The target, a NUDIX domain-containing protein from Nocardioides: MSADGIGAVACYLLIDQRGAILLQERDEGAPRYPNQWSMPGGQVEPGETPEQAAYRETTEETEVVLPQGALSLWHQERRTVPGVGEVDYHLFTSGVTLTDADITCHEGRQIVFVLPARLGELDLTESTRHFLGLLLASERYAALTGS

The starting design, a 77-residue minibinder: MIFDLIREFFEREFGNERYRLRFERRSERELVVVVQDARTNVIKYAFFFVLEGGRLRAFATDEAILERALRFLRRNR

Structure prediction before any mutation:
Amino acid sequence: MSADGIGAVACYLLIDQRGAILLQERDEGAPRYPNQWSMPGGQVEPGETPEQAAYRETTEETEVVLPQGALSLWHQERRTVPGVGEVDYHLFTSGVTLTDADITCHEGRQIVFVLPARLGELDLTESTRHFLGLLLASERYAALTGS
Amino acid sequence: MIFDLIREFFEREFGNERYRLRFERRSERELVVVVQDARTNVIKYAFFFVLEGGRLRAFATDEAILERALRFLRRNR
């Protein structure tokens, strides 16, 4: 993994037994992309690996405590974000048996499972649209959903 | 027959030497279309089509191409 002095972000992509993906609707007061939908996650903090950040963000943002080993790195990609610069995305996946009722939202307007058939109805950030498209096309997603 | 029309659209748009076009039927109701650069195999575009209660739902990495695909389907059904 390259650490070029750019910001590292870890995202957790929880996928339920229907194949729905846990996503976050940003609220009106969000400093970036208000009212848009994004992958849940956050910045990797000093002294933390991206994997550690993904587990920490999961618990902080939803109160869900994933068992050790549940998250697996699926994809890493550096992207240029206008106004921010280079961001090094680390995307982790986990198959889960959770439902919306198991999610306590501590970040944004809501954090809920969204079926792929409904993604076109959401105002997704560009990065989220990009990565969800790659996810749906991936062997990782197919394996997690029994496809 | 809607998935046949989808295949026809993507073959016309990307059925050339510049792209690797792949169709993955994930179920009776789901079709994934992947467009890769033929030289590098980097995924350039991905499309997810699903029939739900007789309606076609779609998601894509590129909305402009998806809109053209949906327009093609409406005009050729």

The site lay mostly on the target's helices, around Pro116 to Leu119 and Arg129 to Ala142, with Leu124, Ser138 and Ser147 contributed by loops. It mixed exposed leucines and alanines with the charges of Arg118 and Arg129, and the binder faced it mainly with strands. All structures here came from models, and every effect on binding was predicted from them, not measured.

We began with G54D, at a loop glycine of the binder that made no lasting contact with the target. Predicted binding strength came out higher than for the starting design, so this variant became the incumbent, our best design so far. Asp54 also stayed clear of the target, although the binder's Arg26 now rested against target Ser147. Any benefit was probably indirect.

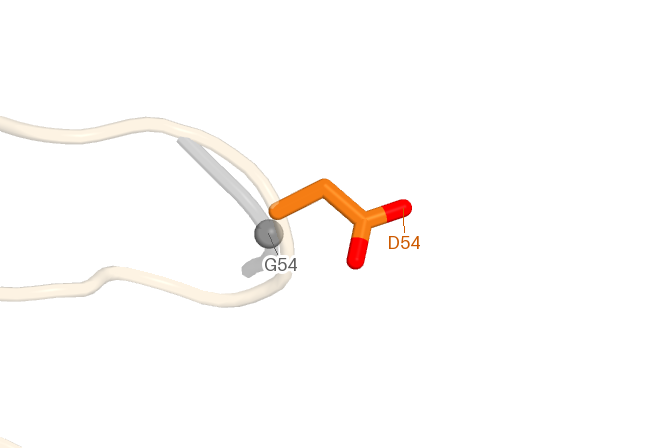
G54D, with no target residue near enough to draw; close-ups show old side chains in gray, new ones in orange and target residues in blue. The close-ups each come from a single predicted structure, whose polar contacts are dashed; a bond that most other predictions lack is treated as absent in the text.

The next step was V34M/F59Y. The binder's Val34 only grazed target Ala137, while Phe59, on the fourth strand, nestled among target Leu119, Leu124, Arg129, Leu132 and Leu136. The complex was predicted to bind far less tightly than the incumbent. No reliable arrangement emerged. A hydroxyl may be costly among those leucines, but the longer methionine could also have interfered.

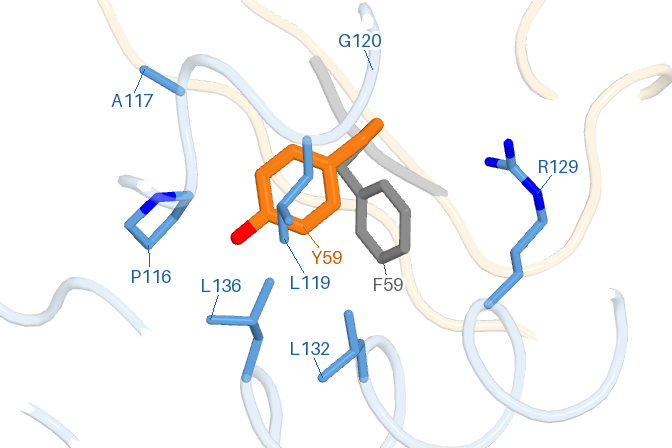
F59Y, laid onto the earlier design's pose, with target Leu119, Arg129, Leu132 and Leu136.

In F48R/E52D, both replacements fell on the binder's third strand, where Phe48 covered target Pro116 and Leu136, and Glu52 formed a salt bridge with target Arg118. The computed effect on binding was strongly unfavorable. The model could not place this binder with confidence. Putting a charge on a nonpolar patch seems the likelier cause, though the shorter acid was not tested separately.

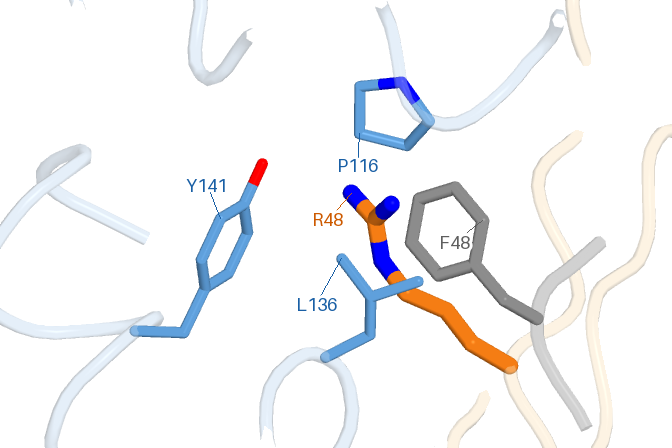
F48R beside target Pro116, Leu136 and Tyr141.

E52R/F59V changed the binder glutamate paired with target Arg118 and the ring lying among the target's leucines. Given these replacements, the binder was expected to bind far worse. Its position on the target was uncertain. Arginine would face a like charge and valine would fill less space, and either could have been responsible.

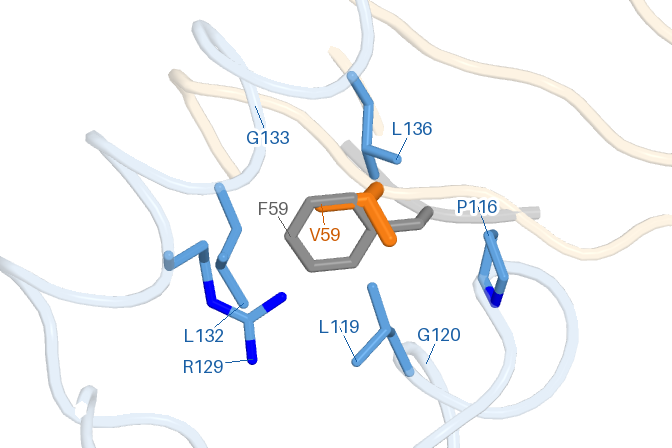
F59V with target Leu119, Arg129, Leu132 and Leu136.

Then came E24D/E30Q. On the binder's first strand, Glu24 just brushed target Ala137; on the second, Glu30 had no consistent partner. The modelled interaction gained strength, and both replacements were carried forward. Neither new side chain held on to the target. However, binder Arg26 added a hydrogen bond to the backbone of target Ser138 and packing against Ala142, and binder Phe59 reached target Gly133. The pair may have let the sheet settle more closely.

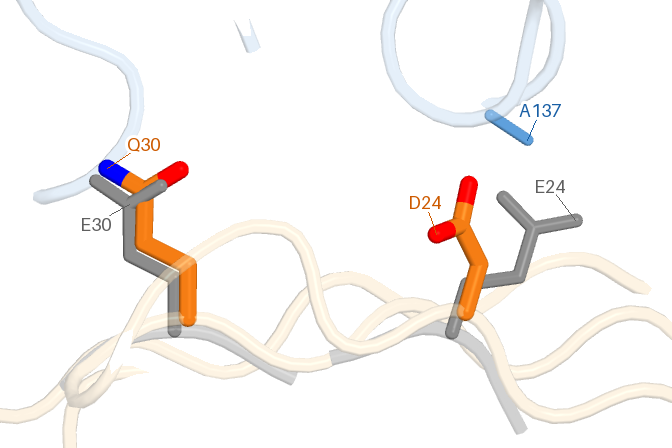
E24D/E30Q near target Ala137.

R26L replaced a binder arginine that hydrogen-bonded to the target backbone at Leu136, Ala137 and Ser138 and lay against Ala142 and Ser147. Predicted binding strength fell far below the incumbent's. No dependable pose was found. Leucine cannot donate side-chain hydrogen bonds, so it presumably left the carbonyls at the end of that helix without their partner.

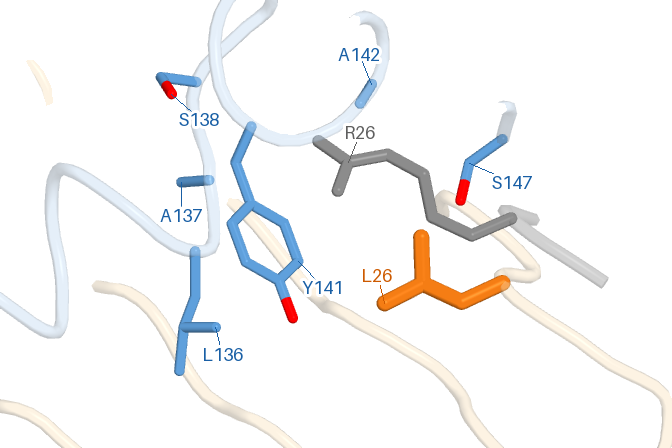
R26L with target Leu136, Ala137, Ser138, Ala142 and Ser147.

With A60N we came to a binder alanine on the fourth strand, whose backbone hydrogen-bonded to target Arg129. This complex was modelled as binding much less tightly than the incumbent. Asn60 scarcely met Arg129, the hydrogen bond was gone, and binder Glu63 no longer packed against that arginine. A larger, polar side chain may have disturbed the backbone's alignment.

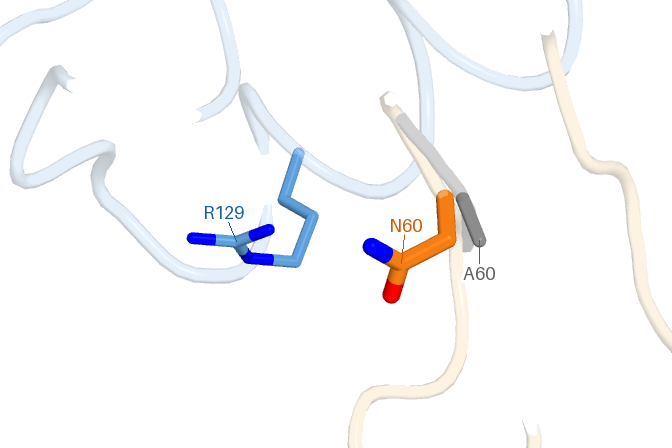
A60N and target Arg129.

A58F enlarged a binder residue on the same strand that had only glancing contact with target Gly120. Its predicted effect on binding was unfavorable. The ring found no more contact than alanine had. Binder Ala46 picked up target Gly133, but Phe59 lost it, and Arg26 lost its bond to target Ser138, suggesting that the bulk shifted the binder.

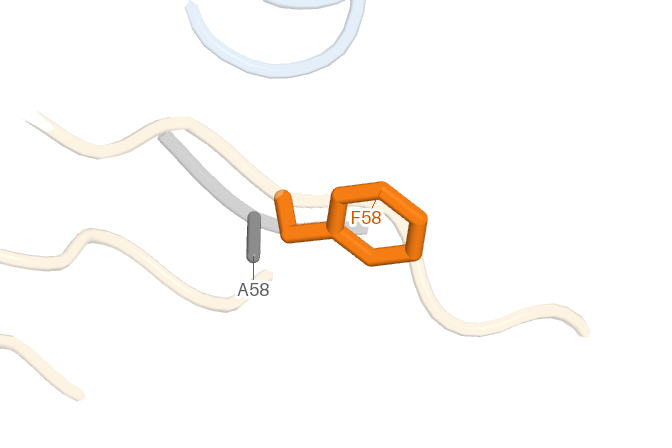
A58F, with no target residue close enough to draw.

In R57L/F59Y, the binder's Arg57 had lain against target Ala117 and formed a salt bridge with Glu121, while sitting near the like charge of Arg118. Phe59 had occupied the leucine patch. With both replaced, the binder was expected to bind far worse. Leu57 kept only Ala117. Tyr59 retained the leucines and hydrogen-bonded to the backbone of target Arg129, but lost its packing on Arg129 and Gly133. Binder Arg55 also came near target Arg118. Tyrosine at 59 had now appeared in two poor variants, which made it suspect, although it was never tested alone.

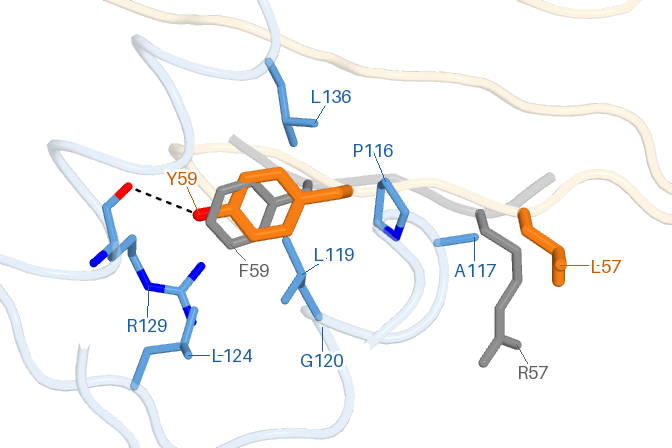
R57L/F59Y with target Ala117, Leu119, Leu124, Arg129 and Leu136.

R26K exchanged the binder arginine that gripped the target backbone from Leu136 to Ser138 for another positive residue. The computed interaction lost strength against the incumbent. Lysine made none of those hydrogen bonds and merely skimmed target Ala142. Its loss was milder than leucine's, so charge may help, but arginine's broad guanidinium group seemed necessary to span the carbonyls.

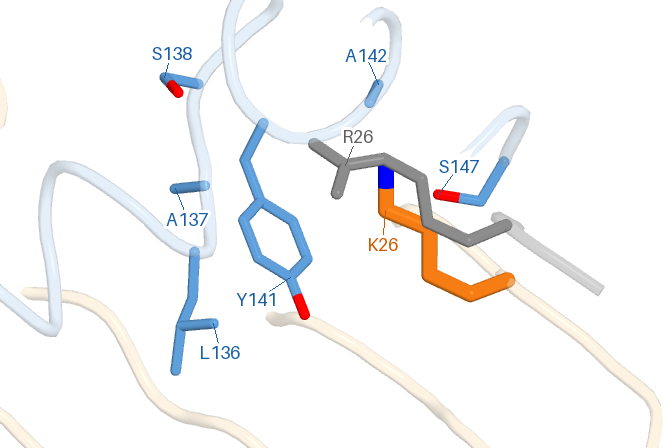
R26K with target Leu136, Ala137, Ser138 and Ala142.

V32T altered a valine on the binder's second strand that leaned on target Ala137. Binding strength was predicted to be lower than the incumbent's. Threonine kept that contact, but binder Arg26 let go of target Ser138 and Ala142, and Phe59 gave up target Gly133. A hydroxyl probably suited the alanine's methyl group poorly.

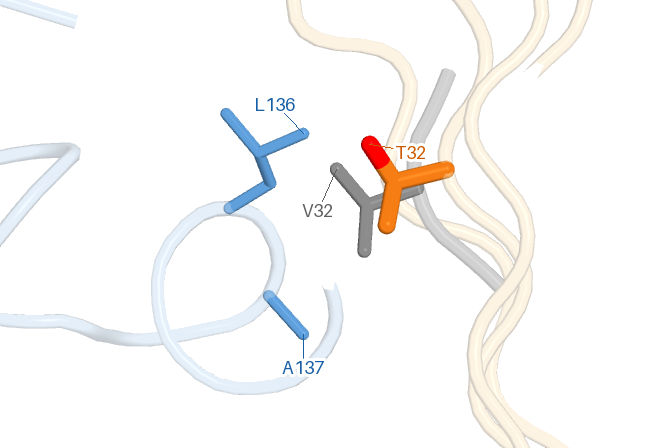
V32T beside target Leu136 and Ala137.

V50L lengthened a side chain on the binder's third strand that touched target Ala117. The complex was predicted to bind more tightly, and it became the incumbent. Leucine met the same alanine, while binder Arg26 gained packing against target Ala137. The extra carbon may have improved the fit, though the contacts offered little explanation.

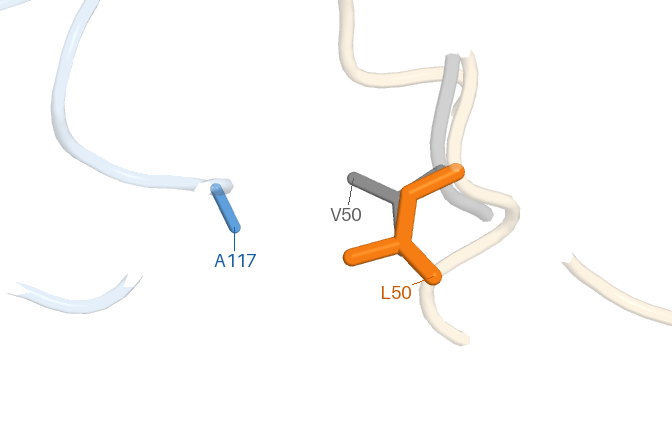
V50L and target Ala117.

V32A/R57Y trimmed the binder valine on target Ala137 and replaced the binder arginine that lay on target Ala117, close to Arg118. The computed effect was favorable, and we kept both. Ala32 still touched Ala137, and Tyr57 packed against Ala117 and Arg118, hydrogen-bonding to the latter. Binder Ala46 and Thr61 reached target Leu134, although Glu52 lost its salt bridge. Removing repulsion could not alone explain the result, since Leu57 had done that in a poor variant. The ring's packing or a closer approach allowed by alanine may have mattered, but we could not separate them.

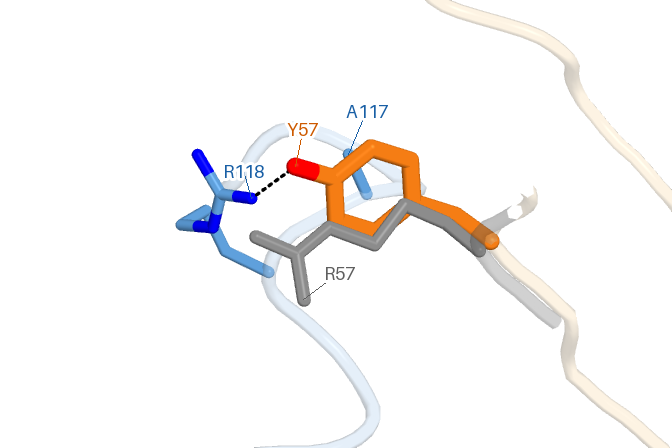
R57Y with target Ala117 and Arg118.

L21I changed a residue on the binder's first strand with no persistent target contact. The binder was expected to bind about as before, so the incumbent stayed. Isoleucine likewise made no contact, consistent with a conservative exchange away from the interface.

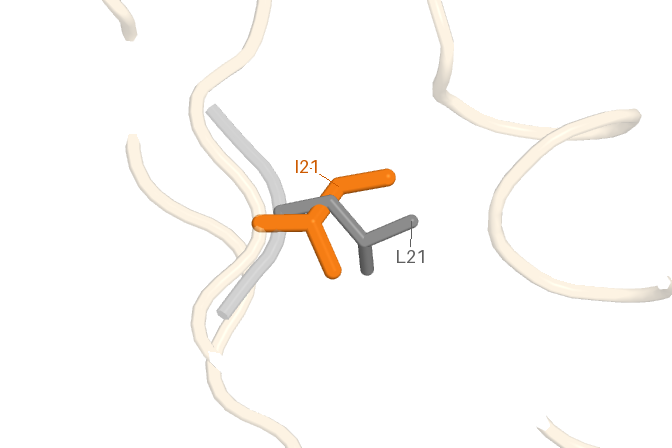
L21I, with no target residue in drawing range.

A46K/E63K placed lysines where binder Ala46 had touched target Leu134 and where binder Glu63, on the second helix, had formed a salt bridge with target Arg129. The modelled interaction lost a great deal of strength. No trustworthy complex resulted. One lysine plausibly crowded a close, nonpolar contact, while the other would turn attraction into repulsion; their shares remained unknown.

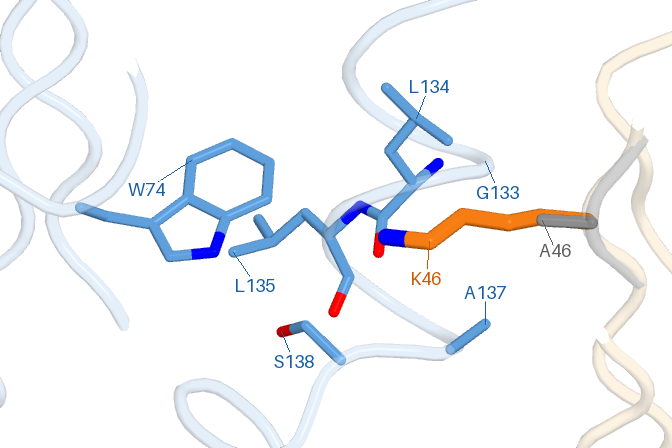
A46K, laid onto the earlier design's pose, with target Gly133, Leu134, Leu135 and Ala137.

V42E/L73A changed a loop valine and a helix leucine of the binder, neither in regular contact with the target. Predicted binding strength was roughly level with the incumbent's, which we retained. The new residues also stayed off the interface. Binder Tyr57 lost its hydrogen bond to target Arg118, hinting that this bond was not essential.

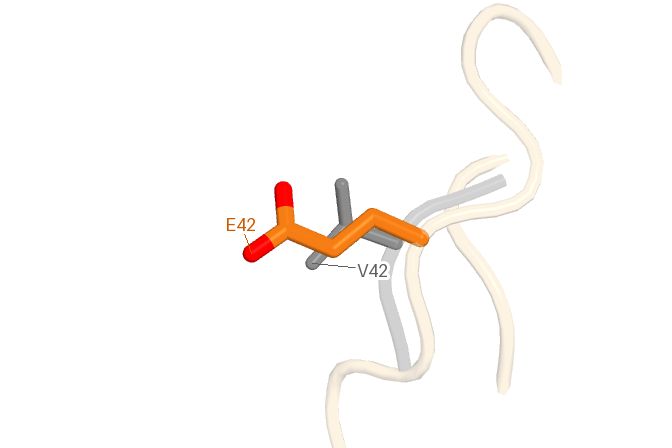
V42E, with no target residue nearby to draw.

The best design overall therefore carried E24D/E30Q/V32A/V50L/G54D/R57Y. It was predicted to bind far better than the starting design, with a confidently modelled interface.

Its sequence: MIFDLIREFFEREFGNERYRLRFDRRSERQLAVVVQDARTNVIKYAFFFLLEGDRLYAFATDEAILERALRFLRRNR

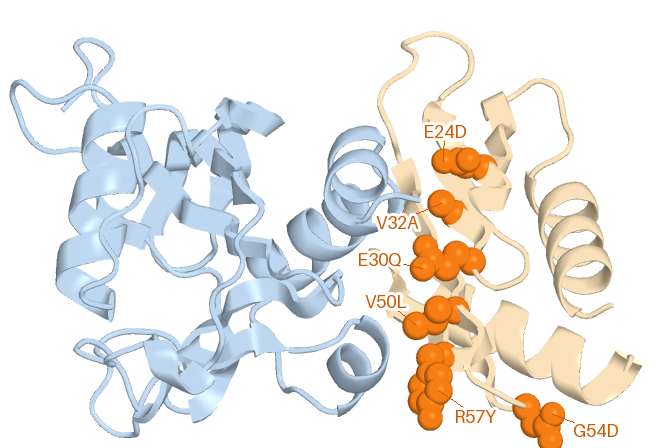
The final complex, with the target in pale blue, the binder in pale orange and side chains that differ from the start as orange spheres.

So what did this target want? The predictions favored arginine at binder position 26, bonding to the target backbone from Leu136 to Ser138, and a small residue at 60, whose backbone could meet target Arg129. They favored keeping Phe59 among the target's leucines, Phe48 over Pro116, Leu136 and Tyr141, and Glu63 opposite Arg129, although those positions were only changed in pairs. Leucine was preferred to valine at binder position 50, and alanine at 32 together with tyrosine at 57 suited the surfaces at target Ala137 and Arg118.

The predictions argued against leucine or lysine at binder position 26, bulk at 58, asparagine at 60 and threonine at 32. More tentatively, they discouraged charges or hydroxyls on the nonpolar patches, and new positive residues facing the target's arginines.